Interviewer: The target is sirohydrochlorin cobaltochelatase from Betaproteobacteria.

Its sequence is: MKTRAIVLFAHGARDPRWAEPFNKITERLQSVLIDEEVRLCFLELMKPSLTDTVADIAYLGFKEITIVPLFMAQGGHLREDLPKILAQLREHHPEVKFHQTSAIGDAPELLDAIAQWVINTTRS

The starting antibody Fv is: VH: EVQLQQSGAELVRPGALVKLSCKASGFRRNFAYMHWVKQRPEQGLEWIGRIYTLSGDTIYDPKFQGKASITADTSSNTAYLQLSSLTSEDTAVYYCARSKYYTSDYRLDYWGQGTSVTVSS VL: DIQMTQSPASLSVSVGETVTITCRASENIDGYIAWYQQKQGKSPQLLVYAADLLADGVPSRFSGSGSGTQYSLKINSLQSEDFGNYYCQHVYSDPPYTFGGGTKLEIK

Structure prediction before any mutation:
Amino acid sequence: MKTRAIVLFAHGARDPRWAEPFNKITERLQSVLIDEEVRLCFLELMKPSLTDTVADIAYLGFKEITIVPLFMAQGGHLREDLPKILAQLREHHPEVKFHQTSAIGDAPELLDAIAQWVINTTRS
Amino acid sequence: EVQLQQSGAELVRPGALVKLSCKASGFRRNFAYMHWVKQRPEQGLEWIGRIYTLSGDTIYDPKFQGKASITADTSSNTAYLQLSSLTSEDTAVYYCARSKYYTSDYRLDYWGQGTSVTVSS
Amino acid sequence: DIQMTQSPASLSVSVGETVTITCRASENIDGYIAWYQQKQGKSPQLLVYAADLLADGVPSRFSGSGSGTQYSLKINSLQSEDFGNYYCQHVYSDPPYTFGGGTKLEIK
């Protein structure tokens, strides 16, 4: 029985095609992480929201939620707002243990992969 | 394997009530959104409404307000369409279809096989 | 409510030809459109979503395009299995998520 969830959290945009890379990441993770629930949610302009996603997962009885921000950079308001959102989520869902990873834009191995991809693509 | 299995054909009299079912199997989670679609003989597709199966929240096309009632039972992974006060205009094939709860484009990526409802006197 | 006007209502064409089916939305739908194929006696199947993204397993001879209120489904080099009915549907913002009137694609 699954008790842990991974929540991919992305910015969102008006155009539905903006979400497609994130949908692909979500589906790849779901195919590999058979013992975890993997969800995708958005800050704005797209559904579902982080708040709704957490409510859904908590209702289903999950005890641990790890939030993974899929941002290259965080603006000042997002950097200030996410801790407040998490505080509200902990208050509303005291039975759930919440973890937050760093954003993907802070991951050295991802930055290295991006740089290598640029080198490879621009020299072909 | 993923599928939406609908209940069998219905032959009913005018003024009666019918309740159709759509059972989901093989999905990793219960659906976020289940839709119902009507297709009259040799006609196009009409969107009836949808339910968010976790909350039970429903939205209907105004044309079907008062005619259709959509419910869900999460313990059995089944959505239902109830049609009331049946007339010959309700003779159709009724499809259930699923849209993903984690995208905002609401495309109907899985469809049931359809249930034929025939209203005759 | 957003209305979808689909044309033509029917087409008679030969295998190997190229076909374009169009949908006009009564207001901007920002690319929130899906296309479905329905073969005789079968359920609809998703072909294209988000205006131009192909569903898994759909052959590359199918393509979608458009923006704003004008959208198209194109089928290059028709195959015999492509005959049937085609429907567009908007999935923009709030329901109802209405369908176009359909296009019957017949062998000439």
């Amino acid at each position: 029985m699954k008790t842990r969830a991974i929540v991919l959290f992305a910015h969102g945009a008006r155009d539905p095609r903006w979400a497609e890379p994130f949908n692909k990441i979500t589906e790849r993770l779901q195919s590999v992480l058979i013992d975890e629930e993997v969800r995708l949610c958005f800050l704005e302009l797209m559904k579902p929201s982080l708040t709704d996603t957490v409510a859904d997962i908590a209702y289903l009885g999950f005890k641990e939620i790890t939030i993974v921000p899929l941002f290259m950079a965080q603006g000042g308001h997002l950097r200030e707002d996410l801790p407040k959102i998490l505080a509200q989520l902990r208050e509303h869902h005291p039975e759930v243990k919440f973890h937050q990873t760093s954003a993907i834009g802070d991951a050295p191995e991802l930055l290295d992969a991006i740089a290598q991809w640029v080198i490879n693509t621009t020299r072909s | 394997e993923v599928q939406l299995q609908q209940s069998g054909a219905e032959l009913v009299r005018p003024g009666a009530l019918v309740k159709l079912s759509c059972k989901a199997s093989g999905f990793r989670r219960n659906f976020a959104y289940m839709h119902w679609v009507k297709q009259r003989p040799e006609q196009g597709l009409e969107w009836i409404g949808r339910i968010y199966t976790l909350s039970g929240d429903t939205i209907y096309d105004p044309k079907f307000q008062g005619k259709a009632s959509i419910t869900a039972d999460t313990s059995s992974n089944t959505a239902y369409l109830q049609l009331s006060s049946l007339t010959s205009e309700d003779t159709a094939v009724y499809y259930c279809a699923r849209s993903k709860y984690y995208t905002s484009d609401y495309r109907l990526d899985y469809w049931g096989q359809g249930t034929s409802v025939t209203v005759s006197s | 409510d957003i209305q979808m006007t689909q044309s033509p209502a029917s087409l008679s064409v030969s295998v190997g030809e190229t076909v374009t089916i169009t949908c006009r939305a009564s207001e901007n739908i920002d690319g929130y459109i899906a296309w479905y194929q329905q073969k005789q006696g079968k359920s609809p199947q998703l072909l294209v979503y988000a205006a131009d993204l192909l569903a898994d397993g759909v052959p590359s001879r199918f393509s979608g395009s458009g923006s704003g209120t004008q959208y198209s489904l194109k089928i290059n080099s028709l195959q015999s299995e492509d005959f049937g009915n085609y429907y567009c549907q908007h999935v923009y913002s709030d329901p109802p998520y209405t369908f176009g009137g359909g296009t019957k694609l017949e062998i000439k």

Designer: All structures and outcomes here are computed predictions rather than measurements, so real binding may differ.

Interviewer: Numbering sequentially along each chain, what does heavy-chain p.Tyr52Ala do?

Designer: It ranks worse than the starting design. This CDR-H2 tyrosine hydrogen bonds to Asp56 on a target helix, and with alanine the antibody cannot be placed reliably. Losing the tyrosine's reach and hydroxyl is a likely cause, so Tyr52 stays.

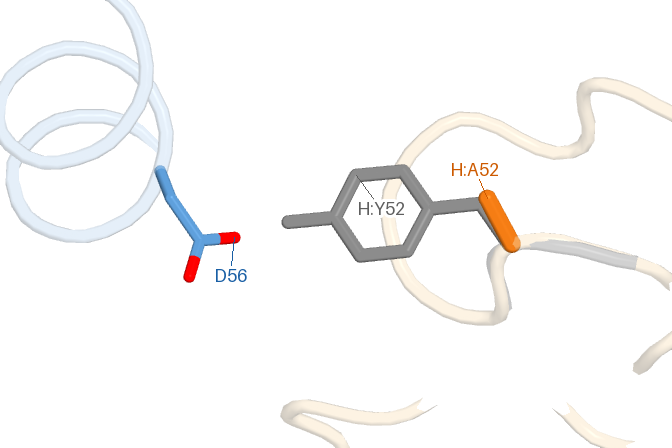
Heavy-chain p.Tyr52Ala is overlaid on the earlier pose near target Asp56, with the old side chain gray, the new one orange and target residues blue. Dashes in these pictures mark polar contacts in a single prediction; some don't hold up in repeat predictions, and the text doesn't count them.

Interviewer: What about light-chain p.Ala50Gln?

Designer: Predicted affinity falls. Ala50, in CDR-L2, rests its methyl group against target Pro16, a natural nonpolar pairing. The variant has no dependable pose, so I can only infer that glutamine is too long or too polar for that spot.

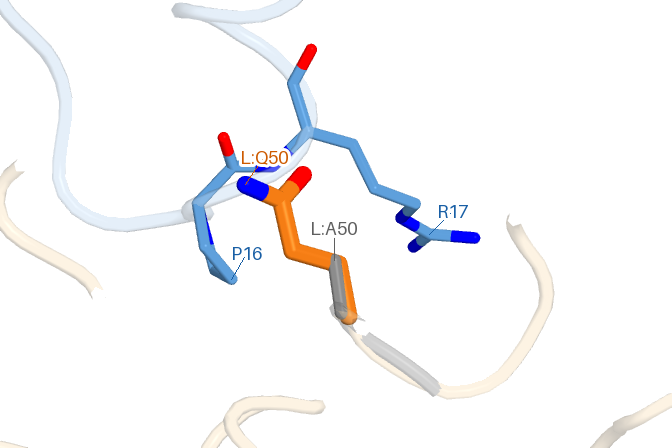
Light-chain p.Ala50Gln is laid onto the earlier pose beside target Pro16 and Arg17.

Interviewer: And light-chain p.Ala50Glu, at the same position?

Designer: Computed binding goes down, and the starting design remains the current lead. Glutamate might seem a good partner for nearby target Arg17, but no trustworthy pose emerges. Since the neutral and charged replacements both lose ground, the contact with target Pro16 probably favors something small and nonpolar.

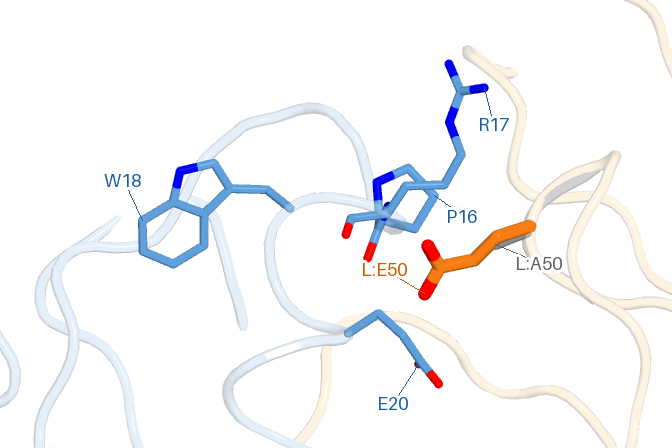
Light-chain p.Ala50Glu is superimposed on the earlier pose with target Pro16, Arg17, Trp18 and Glu20.

Interviewer: How does heavy-chain p.Ser55Arg fare?

Designer: It ranks far better and becomes the current lead. Serine at this CDR-H2 position makes no consistent contact. Arginine forms a salt bridge with target Asp56, lies against that residue and Tyr59, and hydrogen bonds to the backbone of target Ala55. Heavy-chain Tyr52 also gains packing against Asp56. A long, positively charged hydrogen bond donor appears well matched to this helix.

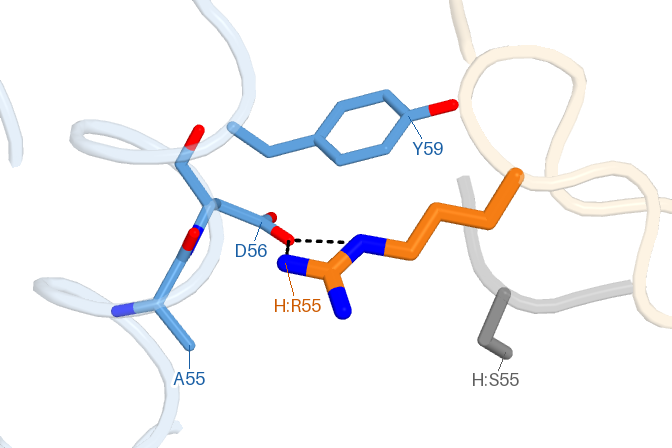
Heavy-chain p.Ser55Arg is shown with target Ala55, Asp56 and Tyr59.

Interviewer: What happens with light-chain p.Tyr49Asn/p.Leu53Arg/p.Ser93Asp?

Designer: Predicted binding is weaker than for the current lead, so none is kept. At framework position 49, asparagine preserves the hydrogen bond to target Glu20 but loses the ring's packing. Arg53 in CDR-L2 lies against target Arg17 and Glu20, as leucine does. Asp93 in CDR-L3 gains packing and a salt bridge with target Lys47, where serine has no regular partner.

In the heavy chain, Arg107 gains a salt bridge to target Glu20 and Tyr101 a hydrogen bond to the target Val38 backbone, while Tyr102 loses its bond to target Gln30 and Arg29 approaches the like-charged target Lys2. The losses may outweigh the gains, but no single substitution can be blamed.

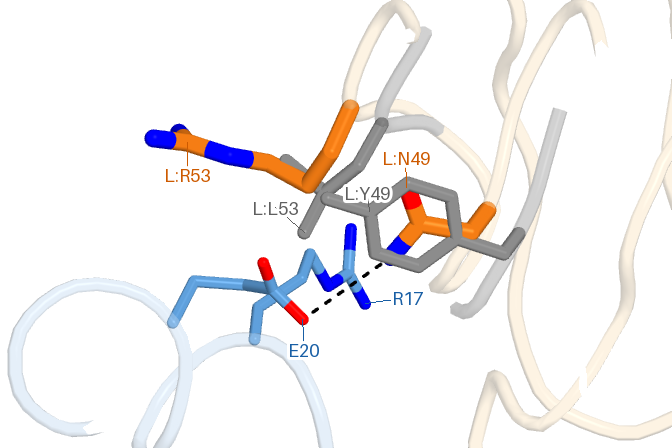
Light-chain p.Tyr49Asn/p.Leu53Arg appears beside target Arg17 and Glu20.

Interviewer: Where does heavy-chain p.Tyr52His land?

Designer: It ranks far worse. Tyrosine both hydrogen bonds to and presses against target Asp56, whereas histidine only grazes it. Its neighbors suffer too: heavy-chain Leu54 loses target Tyr59, and heavy-chain Arg55 loses its bond to the target Ala55 backbone and its packing against Asp56. Taken with the alanine variant, this suggests that tyrosine's reach helps seat the whole loop.

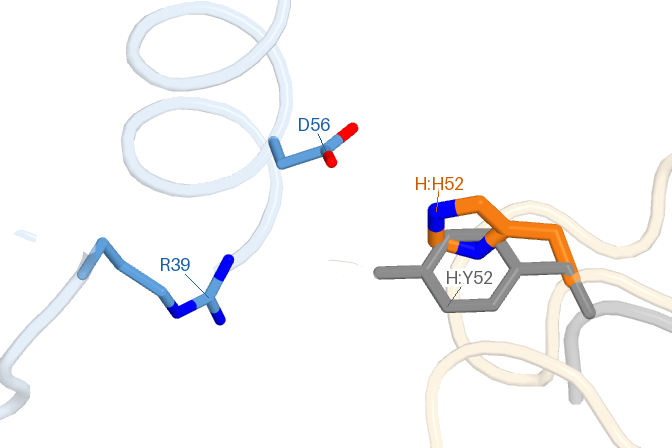
Heavy-chain p.Tyr52His is drawn with target Arg39 and Asp56.

Interviewer: What is the effect of light-chain p.Asp52Trp?

Designer: Predicted affinity is essentially unchanged, and the current lead stands. This CDR-L2 aspartate has both packing and a salt bridge with target Arg17, while tryptophan keeps only the packing. Either the broad ring makes up for the charge pair, or that pair contributes little.

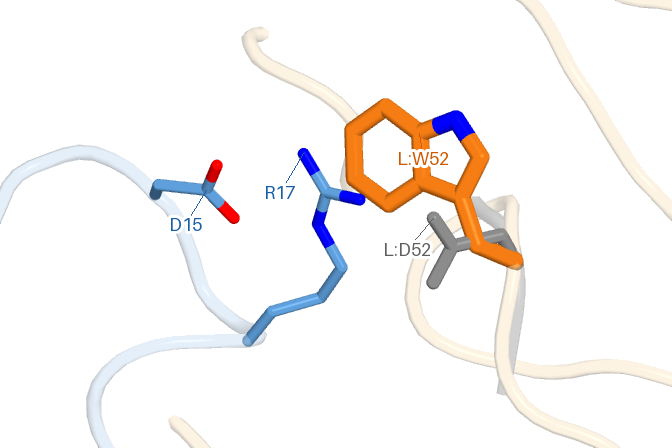
Light-chain p.Asp52Trp is shown near target Asp15 and Arg17.

Interviewer: And heavy-chain p.Phe31Tyr?

Designer: Predicted affinity rises, making this the current lead, with heavy-chain Arg55 retained. Either ring at this CDR-H1 position sits against target Leu60, but tyrosine adds a hydrogen bond to Glu37 on a target strand. The gain plausibly comes from adding a polar contact without giving up the nonpolar one.

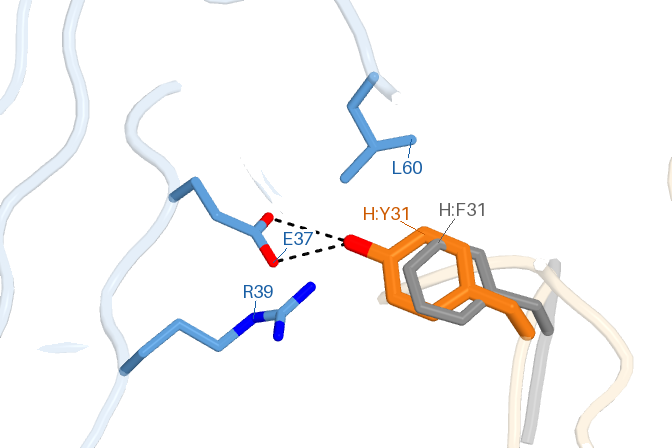
Heavy-chain p.Phe31Tyr appears with target Glu37, Arg39 and Leu60.

Interviewer: How about heavy-chain p.Leu54Val/p.Arg55Lys together with light-chain p.Ala55Lys?

Designer: Computed binding goes down, and the set is dropped. Heavy-chain Leu54 in CDR-H2 spans target Asp56, Tyr59 and Leu60, but the shorter valine reaches only Leu60. Heavy-chain Lys55 keeps the Asp56 salt bridge and Tyr59 contact, yet lacks arginine's bond to the target backbone. Heavy-chain Tyr31 also loses its bond to target Glu37. Light-chain position 55, in CDR-L2, makes no lasting contact either way, so I suspect the heavy-chain changes, though neither is isolated.

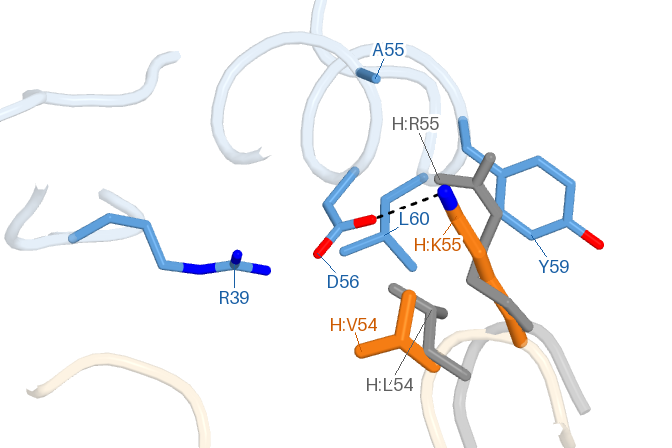
Heavy-chain p.Leu54Val/p.Arg55Lys is drawn with target Arg39, Ala55, Asp56, Tyr59 and Leu60.

Interviewer: What comes of heavy-chain p.Arg28Pro/p.Leu54Asn with light-chain p.Leu53Gln?

Designer: Predicted affinity falls sharply. In the current lead, heavy-chain Arg28 in CDR-H1 hydrogen bonds to the target backbone at Gln30, Leu33 and Glu36, and both leucines lie against target helices. Proline cannot donate those bonds, and the amides replace nonpolar surface with polar groups. Any of these could matter, but the variant's placement is too uncertain to read new contacts.

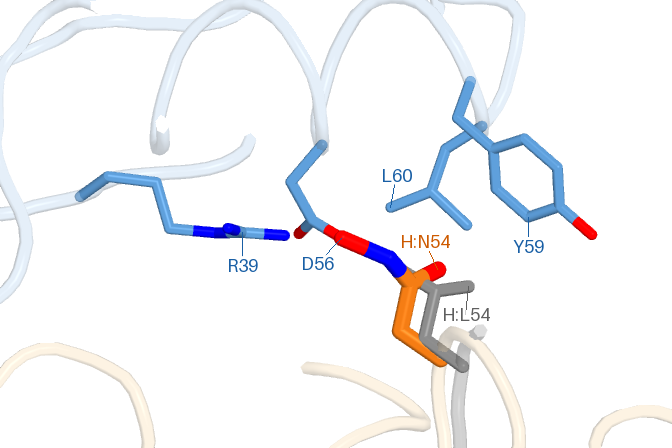
Heavy-chain p.Leu54Asn is shown alongside target Arg39, Asp56, Tyr59 and Leu60.

Interviewer: What does heavy-chain p.Arg55Ile do?

Designer: Predicted binding is much weaker, so arginine stays. Isoleucine still touches target Tyr59, but offers neither the salt bridge to Asp56 nor the hydrogen bond to the target Ala55 backbone. Together with the serine comparison, this implies that much of arginine's value lies in its charged tip.

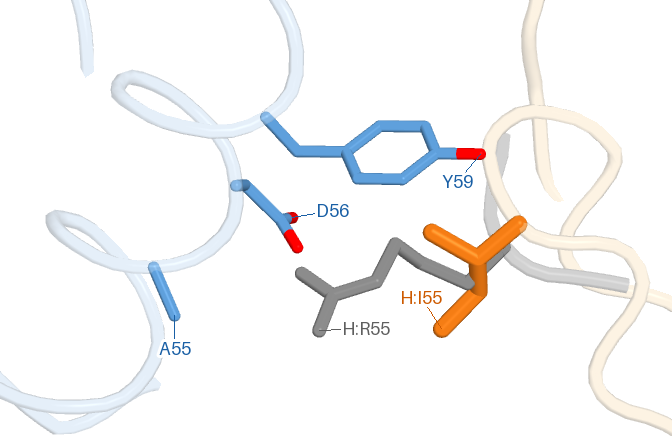
Heavy-chain p.Arg55Ile appears next to target Ala55, Asp56 and Tyr59.

Interviewer: How does heavy-chain p.Tyr102Gln compare?

Designer: It ranks about the same and is not carried forward. This CDR-H3 tyrosine leans on target Gln30, while glutamine merely brushes target Arg39. Hydrogen bonds shuffle elsewhere. Heavy-chain Arg29 gains them to target Gln30 and the Val38 backbone, as does heavy-chain Tyr31 to Arg39, while heavy-chain Arg28 and Arg29 lose theirs to the target backbone at Gln30 and Glu36, respectively. These shifts may roughly cancel.

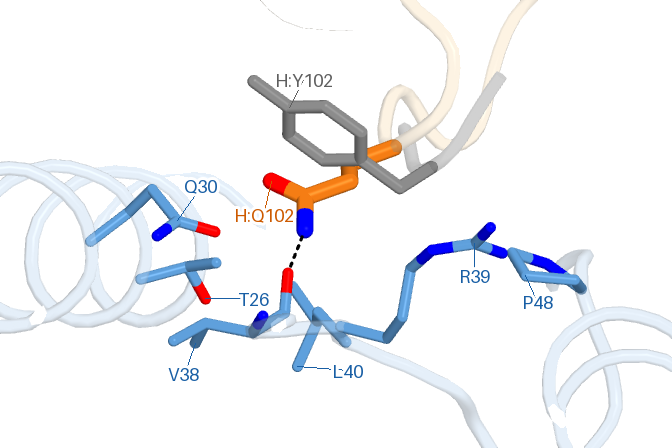
Heavy-chain p.Tyr102Gln is drawn among target Thr26, Gln30, Val38, Arg39, Leu40 and Pro48.

Interviewer: And heavy-chain p.Leu54Gln on its own?

Designer: Predicted affinity decreases steeply. Leucine's packing across target Asp56, Tyr59 and Leu60 dwindles to a glancing contact with Leu60. Heavy-chain Tyr31 loses Leu60 as well, and lies against target Glu37 without its hydrogen bond. I infer that a nonpolar side chain of leucine's shape fits this patch and also helps position CDR-H1.

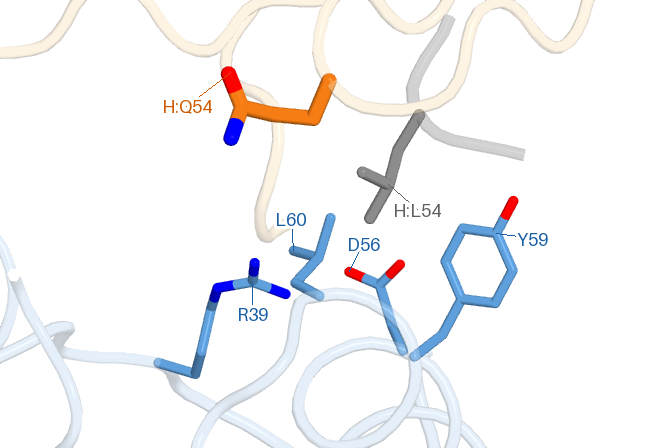
Heavy-chain p.Leu54Gln is shown with target Arg39, Asp56, Tyr59 and Leu60.

Interviewer: What about heavy-chain p.Tyr101Thr/p.Tyr102Leu/p.Tyr106Ile?

Designer: Computed binding goes up, and this variant becomes the current lead. CDR-H3 changes partners: position 101 moves from target Arg39 to Asn23, and position 102 from target Gln30 to Arg39. Position 106 gives up a faint touch on target Lys47.

Heavy-chain Thr103 now nestles against target Leu40 and Phe42, and heavy-chain Tyr31 gains a hydrogen bond to Arg39. Against that, light-chain Asp94 loses its salt bridge to Lys47, and heavy-chain Arg29 its bond to the target Glu36 backbone. Smaller side chains may let the loop settle more snugly, but the credit belongs to the set.

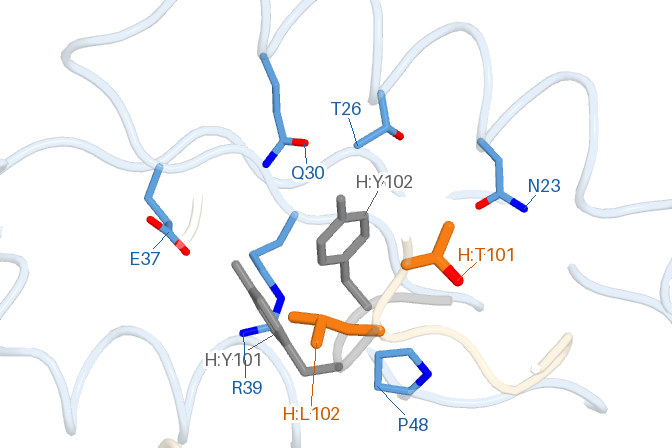
Heavy-chain p.Tyr101Thr/p.Tyr102Leu appears with target Asn23, Thr26, Gln30, Glu37, Arg39 and Pro48.

Interviewer: How does heavy-chain p.Tyr31Asn/p.Tyr52Val/p.Leu54Arg fare?

Designer: It ranks far worse, so the current lead holds. Asn31 keeps contact with target Leu60 and hydrogen bonds to target Asp56, but tyrosine's bonds to target Glu37 and Arg39 disappear. Val52 no longer engages Asp56, and Arg54 retains only Leu60 among leucine's partners. Heavy-chain Arg55 loses its backbone bond, and heavy-chain Thr101 and Leu102 come away from target Asn23 and Arg39. The disruption seems to spread across the heavy-chain loops, though each substitution's share is unknown.

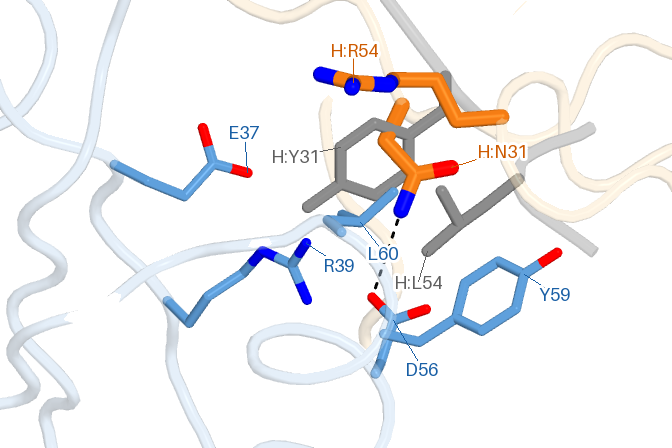
Heavy-chain p.Tyr31Asn/p.Leu54Arg is drawn beside target Glu37, Arg39, Asp56, Tyr59 and Leu60.

Interviewer: Which design ranks best overall?

Designer: The one carrying heavy-chain p.Phe31Tyr/p.Ser55Arg/p.Tyr101Thr/p.Tyr102Leu/p.Tyr106Ile, with the light chain unchanged. It ranks far better than the start, and its interface is predicted with confidence.

Its sequence is: VH: EVQLQQSGAELVRPGALVKLSCKASGFRRNYAYMHWVKQRPEQGLEWIGRIYTLRGDTIYDPKFQGKASITADTSSNTAYLQLSSLTSEDTAVYYCARSKTLTSDIRLDYWGQGTSVTVSS VL: DIQMTQSPASLSVSVGETVTITCRASENIDGYIAWYQQKQGKSPQLLVYAADLLADGVPSRFSGSGSGTQYSLKINSLQSEDFGNYYCQHVYSDPPYTFGGGTKLEIK

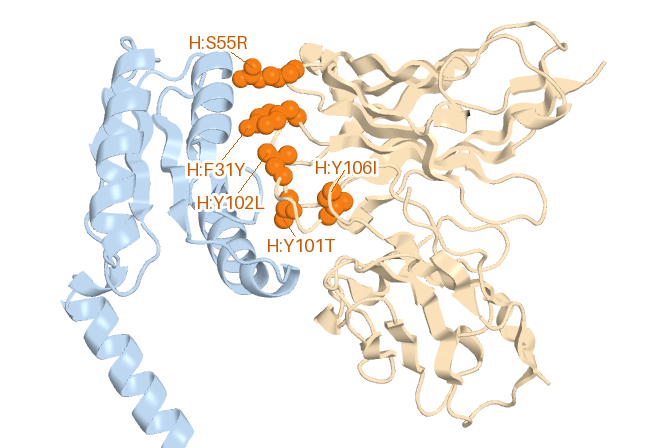
The whole final complex has the target in pale blue and the binder in pale orange, with side chains that differ from the start as orange spheres.

Interviewer: What does this target want from a binder?

Designer: The predictions favor a close fit of CDR-H2 to the target helix bearing Asp56, Tyr59 and Leu60. On the heavy chain, that means tyrosine at 52 to hydrogen bond to Asp56, leucine at 54 to cover the nonpolar patch, and arginine at 55 to combine a salt bridge with a backbone bond. Tyrosine at heavy-chain 31 links target Leu60 to Glu37 and Arg39. In CDR-H3, Thr101, Leu102 and Ile106 are favored as a group over the tyrosines, with Thr103 reaching target Leu40 and Phe42.

On the light chain, the predictions favor a small alanine at 50 against target Pro16, while position 52 accepts aspartate or tryptophan beside target Arg17. Light-chain Tyr49 and Leu53 and heavy-chain Arg28 look worth keeping, though that evidence comes only from combined substitutions.

They disfavor shortening heavy-chain Tyr52, making heavy-chain 54 polar, removing the charged tip at heavy-chain 55, and placing a long polar side chain at light-chain 50. A new salt bridge is no guarantee of stronger predicted binding when existing contacts are lost along the way.